# Designing a minibinder against a SpoIIAA-like protein

The target was a SpoIIAA-like protein from Halobacteria, with this sequence: MATQDRGDGWTVEVDDGVMIWEFLPGMELSAFREEAYPVFENLLERHDVVGMVTVVELDDAFDSEVFDVWEKSAQRAEEAGLERWGVVADGIKSLSLRGKVDTGGLDTTTTEDRTEAVEWARSG

The starting binder had this sequence: PTRRERRRARDLRDFYRESLAYLRAARAELRRHPGDRALHARFRRNRDELLLVAEMVRDTYPRSPGADPALARAIRRLVRLLRQ

The two are predicted to dock like this:
Amino acid sequence: MATQDRGDGWTVEVDDGVMIWEFLPGMELSAFREEAYPVFENLLERHDVVGMVTVVELDDAFDSEVFDVWEKSAQRAEEAGLERWGVVADGIKSLSLRGKVDTGGLDTTTTEDRTEAVEWARSG
Amino acid sequence: PTRRERRRARDLRDFYRESLAYLRAARAELRRHPGDRALHARFRRNRDELLLVAEMVRDTYPRSPGADPALARAIRRLVRLLRQ
Repeated sequence: MATQDRGDGWTVEVDDGVMIWEFLPGMELSAFREEAYPVFENLLERHDVVGMVTVVELDDAFDSEVFDVWEKSAQRAEEAGLERWGVVADGIKSLSLRGKVDTGGLDTTTTEDRTEAVEWARSG
Repeated sequence: PTRRERRRARDLRDFYRESLAYLRAARAELRRHPGDRALHARFRRNRDELLLVAEMVRDTYPRSPGADPALARAIRRLVRLLRQ
């Protein structure tokens, strides 16, 4: 059975070694910090989690606080040994993330295709 | 430069090039549909997000270890173009 969890404006599942996050319209940063981030840290402790995908369905423009959270999350994932982070987003969100977030050694790509992103993130 | 510094510079070059491409395409679309209020609102939202990022990079990247001065200049130009 694949791991699944959810909260206010977000979901996560683990699919054959890839944690797959979905961020939905209306998700607030407090929900991310208080609900999603602890789950994220727990999943990073699993030896069978080798990659990460984030599906961004947020409509609002990111502000500096959101970008900081993304950067810290990417750095934490790299520290835990993840190698690939696939982002499923429209072009503007993917550009914003690429410009702001220093992913260090974490290899990041964007696509519109969730299946493609998951396969890419798993093959690291 | 370190691997981290090379990755950062590559990402910022991609950010610069792709933001310019977006800006040119979006402004051309606005010229073709000058009365389309939804299109203008979408452009303003997208431009403001890119501008926020570009301004943050402009203020932080030049102080980074291994910063490329030509790239820093390119980011300053991008800020100016986004503000137009």

The effects of each mutation, like the structures described, were inferred by computation rather than measured.

## Helix 2 and the surface around target I92

Following N46->D and E49->D, the target was predicted to be bound worse than by the parent, meaning the best design so far. Both binder positions had lain against target I92. E49 had also touched target A61, formed a salt bridge with K93 and hydrogen-bonded to S96. Aspartate keeps glutamate's charge but is a carbon shorter, so it may have fallen short of these partners. No reliable pose emerged to check this.

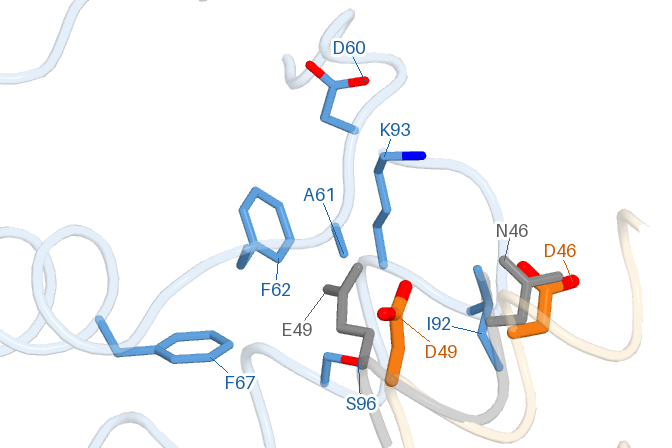
E49->D and N46->D near target A61, I92, K93 and S96, with old side chains gray, new ones orange and target residues blue, as in every close-up. Only one of the repeated predictions is pictured each time, with dashes for its possible hydrogen bonds; only those that persist from model to model count as bonds in the text.

The binder bearing E5->A and N46->S was predicted to engage the target about as tightly as the parent, which was retained. Position 5, on helix 1, had no consistent target contact with either side chain. S46 rested on target I92 as asparagine had, suggesting that a smaller polar residue could do the same job.

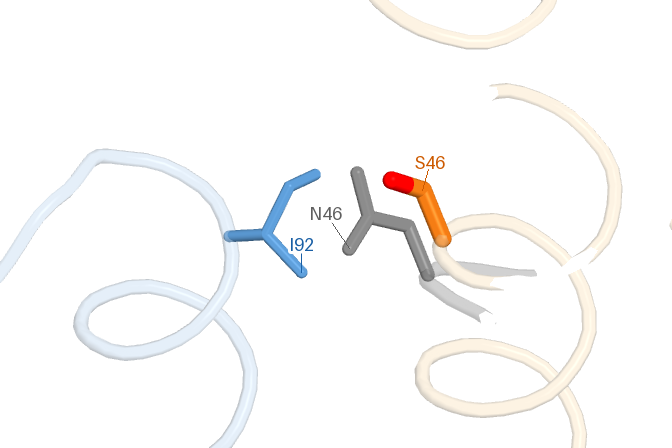
N46->S beside target I92.

With E49->F and L52->F, predicted binding went down. Phenylalanine could not reproduce the bonds from E49 to target K93 and S96, and it added bulk where L52 had met target D63. Lost polar bonds or crowding might have been responsible, but the design's placement was too uncertain to tell.

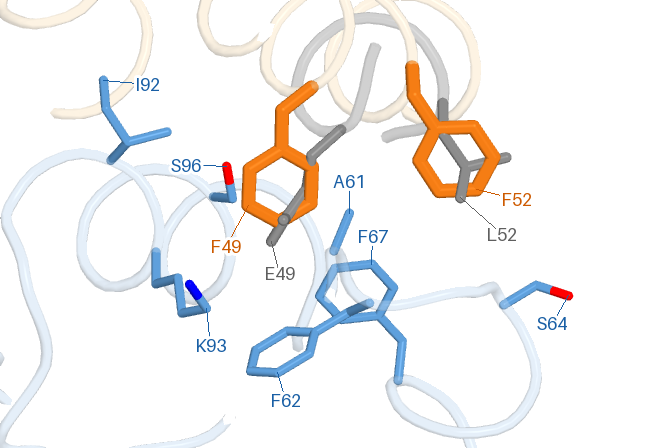
E49->F and L52->F among target F62, S64, F67, K93 and S96.

When the variant with Y22->I and E49->R was set against the parent, its computed binding was inferior, and its pose was unresolved. Y22, on helix 1, had leaned on target I92, which the shorter isoleucine might not reach. Arginine at 49 replaced the acidic partner of target K93 with a positive charge, plausibly turning attraction into repulsion.

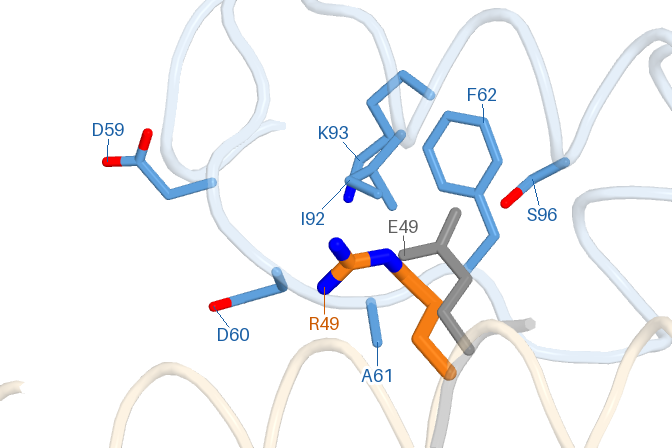
E49->R, overlaid on the parent's pose, near target D60, A61, K93 and S96.

## Helix 1 and the stretch from target L95 to D107

According to the prediction, D11->R and L52->D made the binder no better or worse at holding the target, so the parent stayed. R11 kept the contact with target R98 and added a hydrogen bond to T103. However, D52 on helix 2 gave up leucine's contact with target D63. Binder R8 also lost its hold on target D102 and the backbone of R98 and G99. The gain and the losses may have offset each other.

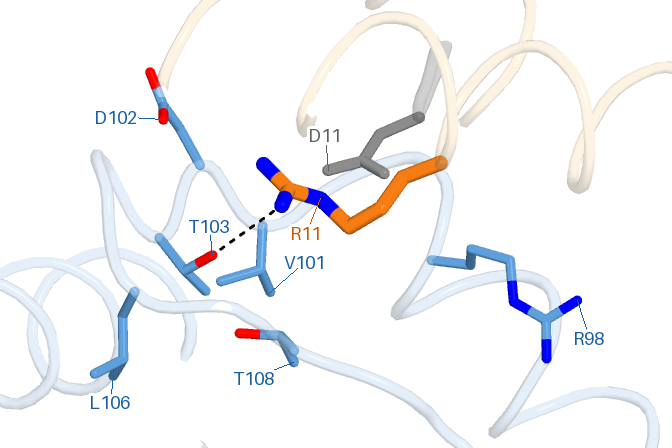
D11->R near target R98, D102 and T103.

Carrying R7->F and F15->L, the binder was expected to attach far less firmly, and it could not be placed with confidence. R7 had formed a salt bridge with target D107, while F15 had covered target L95 and G99. Glycine has no side chain, so it leaves a flat patch that suits an aromatic ring, and leucine may have covered it poorly. This design alone could not apportion the loss.

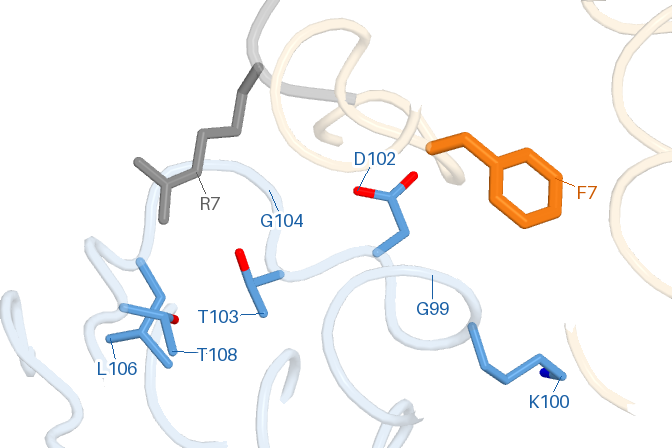
R7->F, overlaid on the parent's pose, near target D102, T103, G104 and L106.

## Helix 2 and the stretch from target I92 to K100

Following L50->Q and V57->T, the target was predicted to be bound worse than by the parent. L50 had nestled against target I92 and L95, whereas V57 had only grazed G99. Both mutations added polar groups, which are costly to bury without a partner. The fuller contacts of L50 made it the likelier source of the loss, though there was no dependable pose to inspect.

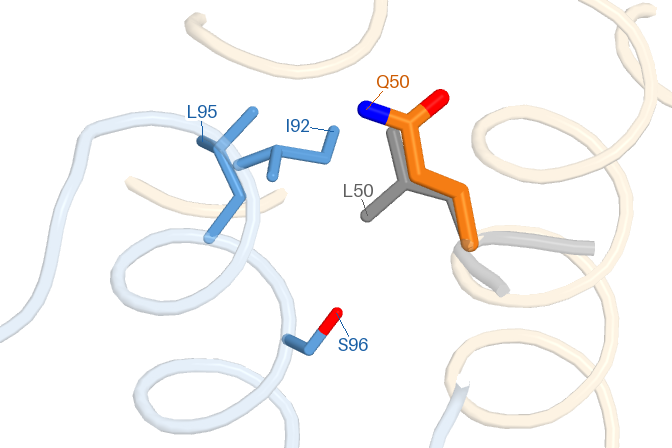
L50->Q beside target I92, L95 and S96.

The binder bearing T60->E was predicted to engage the target more tightly than the parent. Threonine had made no lasting contact, but the longer, negatively charged glutamate formed a salt bridge with target K100. As this was the only mutation, the new charge pair was a likely explanation. This design became the parent.

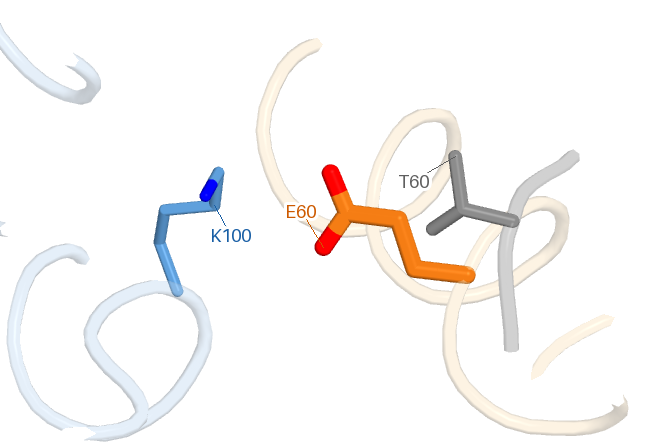
T60->E beside target K100.

With V53->E, predicted binding fell sharply, and no credible pose remained. V53 had sat in the middle of the contact, surrounded by target F67, S96, G99 and K100. Glutamate probably forced a larger, charged group into a space suited to a compact hydrophobic one. Being near K100 was evidently not enough: an acid that suited the rim at position 60 did not suit this enclosed site.

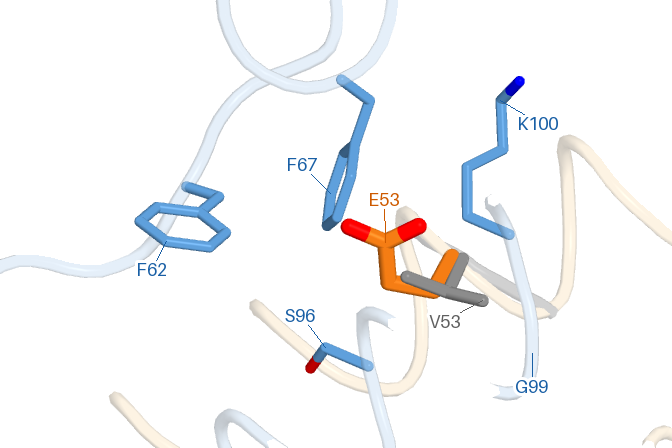
V53->E, overlaid on the parent's pose, among target F62, F67, S96, G99 and K100.

## Contacts along both helices

The R7->S variant was indistinguishable from the parent in computed binding and was not kept. Serine lost the salt bridge to target D107 and found no replacement, and binder E49 slipped away from target A61. The bridge thus seemed dispensable, perhaps because water competes well for exposed charges. This cast suspicion on F15->L in the earlier pair, although phenylalanine at 7 could have done harm of its own.

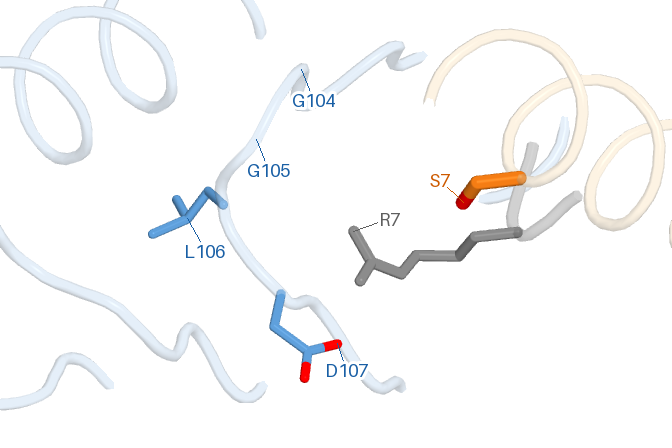
R7->S near target G104, G105, L106 and D107.

According to the prediction, D11->E and E49->I made the binder worse at holding the target. D11 had rested on target R98, whereas E11 merely brushed R98, V101 and T103. I49 touched target I92 but gave up the salt bridge to K93 and the hydrogen bond to S96. Aspartate, phenylalanine, arginine and isoleucine at 49 had now all appeared in weaker models. Each came with a second mutation, but together they suggested that both the length and the charge of glutamate mattered.

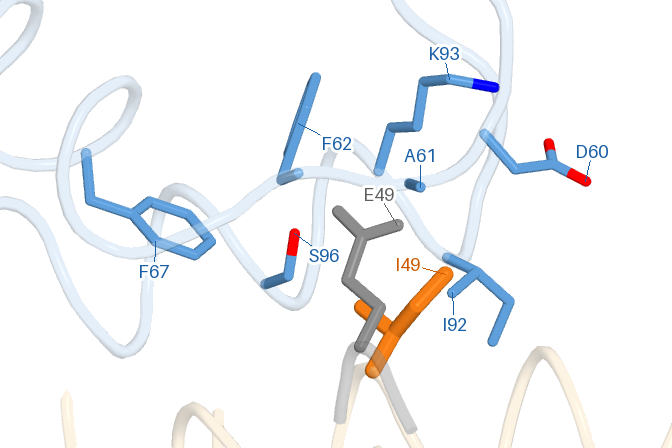
E49->I among target A61, I92, K93 and S96.

Carrying N46->I, the binder was expected to attach less firmly. Isoleucine still met target I92, but binder Y22 lost its contact with that same residue. The branched side chain may have crowded out the tyrosine. Adding a hydrophobic residue beside a hydrophobic target residue need not help when a neighbour already uses that surface.

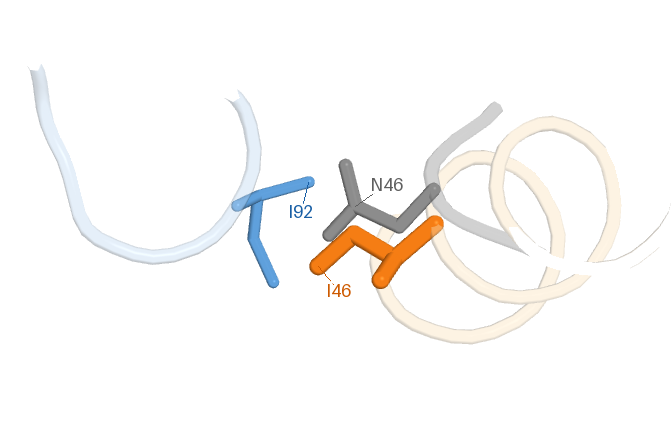
N46->I beside target I92.

Following R8->D and E18->D, the target was predicted to be bound far worse than by the parent, with no trustworthy pose. R8 had hydrogen-bonded to the backbone of target G99 and lain against D102. Aspartate could not donate that bond and would bring like charges together. In the parent, E18 touched target L95 and formed a salt bridge with R98, and shortening it may have strained both contacts.

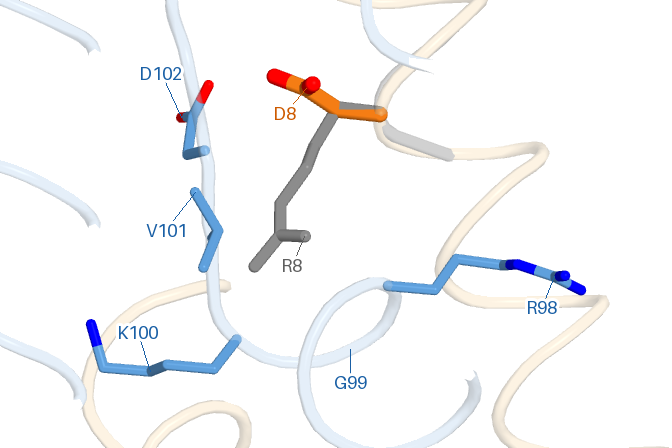
R8->D, overlaid on the parent's pose, near target R98, G99 and D102.

The binder bearing D11->Y and F15->R was predicted to engage the target far less tightly than the parent, and its position was uncertain. Tyrosine added a large ring where D11 had met target R98. Arginine put a charge where F15 had covered target L95 and G99. Both replacements of F15 had accompanied large losses, which pointed to its ring as important, though neither was tested alone.

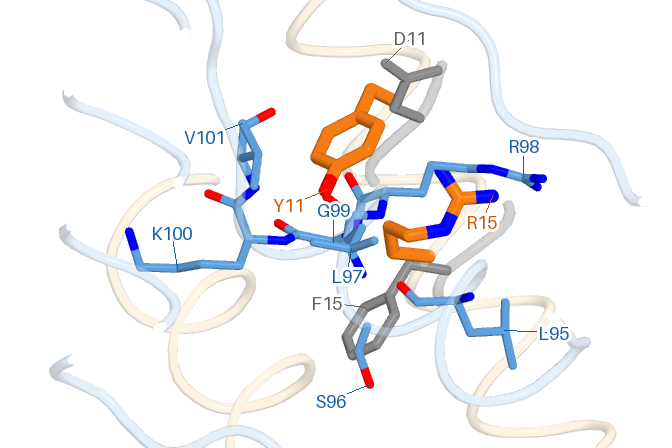
D11->Y and F15->R, overlaid on the parent's pose, near target L95, R98 and G99.

## Positions facing target R98 and K100

With E18->H and E60->Q, predicted binding dropped steeply. H18 stayed against target L95 but lacked the salt bridge to R98, and Q60 made only a glancing contact with target K100. Glutamine is nearly the same shape as glutamate, so the missing charge probably explained its looser contact. Each helix had lost a salt bridge, and their separate costs were unknown.

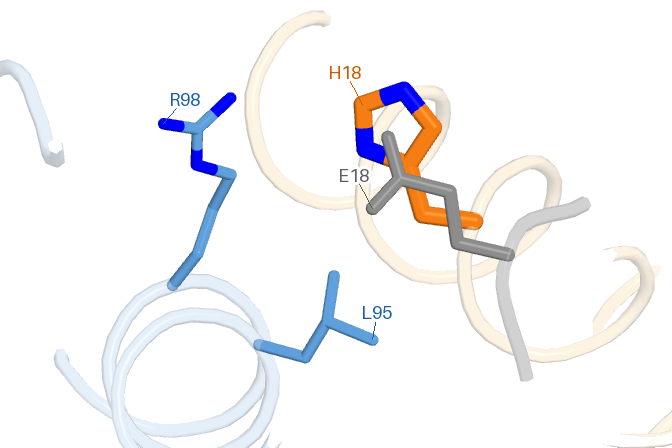
E18->H beside target L95 and R98.

Set against the parent, the E60->R variant was computed to have inferior binding. Arginine found a new salt bridge with target E71, but it abandoned the one with K100 and placed a positive charge near that lysine. The new pairing apparently did not repay this cost. Taken with threonine and glutamine, the result suggested that position 60 was best filled by an acid.

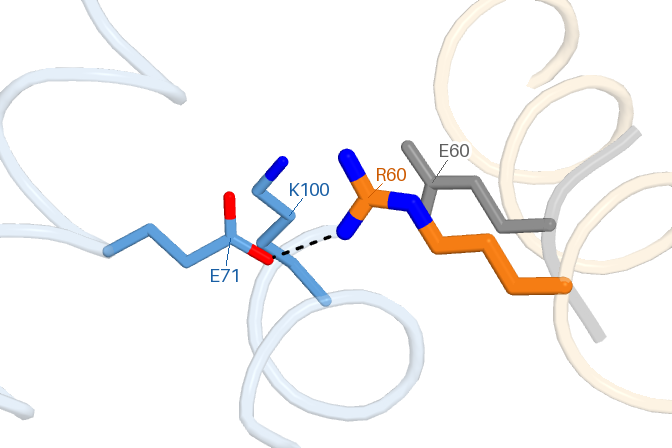
E60->R with target E71 and K100.

## The rim of the interface and helix 3

According to the prediction, N46->S and L82->F made the binder better at holding the target, and this design became the parent. S46 kept the contact with target I92, while position 82, on helix 3, stayed out of steady contact. Binder R4 gained a salt bridge to target E78, and E49 traded packing on target S96 for packing on I92. N46->S had been neutral alongside E5->A in an earlier parent, so the credit could not be assigned. The contacts of the mutated residues did not explain the gain.

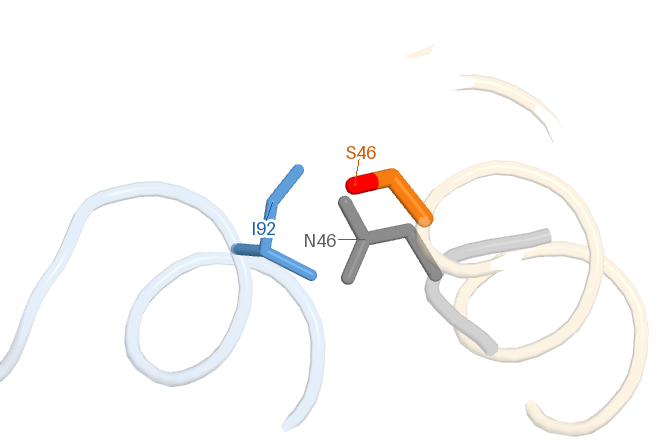
N46->S next to target I92.

Carrying D14->L, the binder was expected to attach with about equal firmness, and the parent was retained. D14, on helix 1, had only skimmed target L95 and R98 in this parent. Leucine settled against R98, and binder D11 gained a salt bridge to that arginine. Additional contacts did not necessarily mean stronger predicted binding.

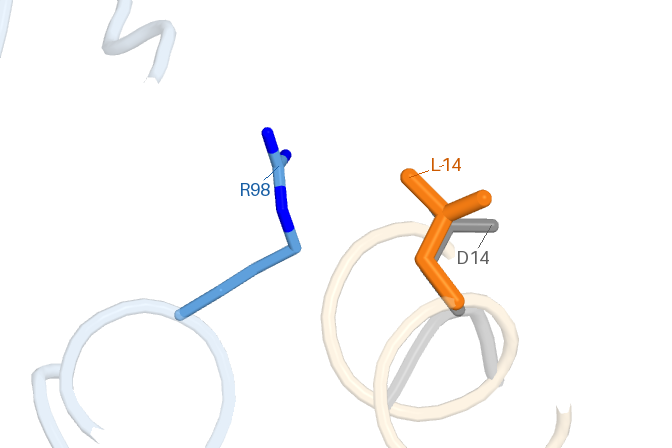
D14->L beside target R98.

Following D11->T and R77->H, the target was predicted to be bound better than by the parent, and both mutations were kept. T11 still met target R98 and now also touched and hydrogen-bonded to D102. Binder R7 gained contact with target G104, and R8 with T103 and the backbone of D102, while E49 lost target I92. Exchanging an acid for a hydroxyl group may have let helix 1 settle against the loop carrying D102. Position 77, on helix 3, had no stable target contact before or after, but an indirect contribution could not be excluded.

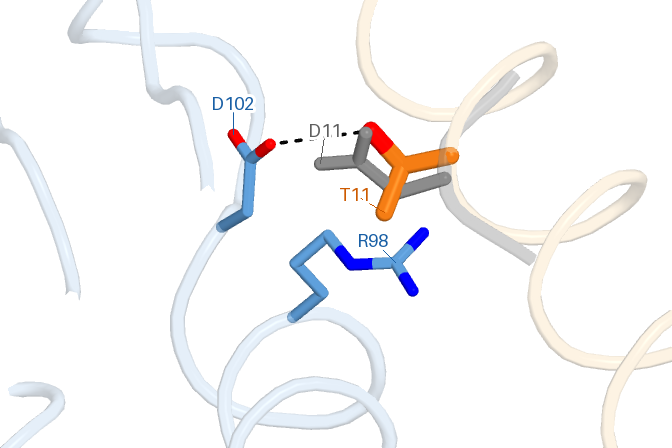
D11->T with target R98 and D102.

## The interface as a whole

That design was the best overall. It carried D11->T, N46->S, T60->E, R77->H and L82->F, and was predicted to bind far better than the starting binder, with a confidently modelled interface.

Its sequence was: PTRRERRRARTLRDFYRESLAYLRAARAELRRHPGDRALHARFRRSRDELLLVAEMVRDEYPRSPGADPALARAIRHLVRLFRQ

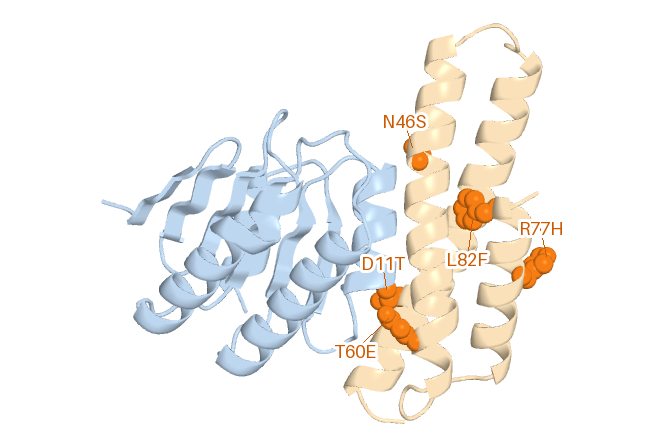
The whole final complex, with the target pale blue, the binder pale orange and the side chains that differ from the start as orange spheres.

The predictions favored a hydrophobic centre, with binder F15 over target L95 and G99, L50 against I92 and L95, and a compact V53 among F67, S96, G99 and K100. Binder Y22 and a small polar residue at 46 shared target I92, while L52 and M56 lay against target S64 and F67. Among these, V53 and position 46 had the support of single mutations.

Around that centre, the predictions favored glutamates facing the target's positive charges: E49 for K93, E18 for R98 and E60 for K100. The evidence was most direct for E60, which was preferred despite lying near target D68 and E71. At the target's D102 loop, they favored hydrogen-bond donors, namely arginine at 8 and probably threonine at 11. Positions 7 and 14 each tolerated a very different side chain.

The changes to avoid, on these predictions, were a charge at 53, isoleucine at 46 and a positive charge at 60. With less certainty, because the mutations came in pairs, they also argued against replacing F15, making L50 polar, putting an acid at 8, and shortening or neutralizing the glutamates at 18 and 49.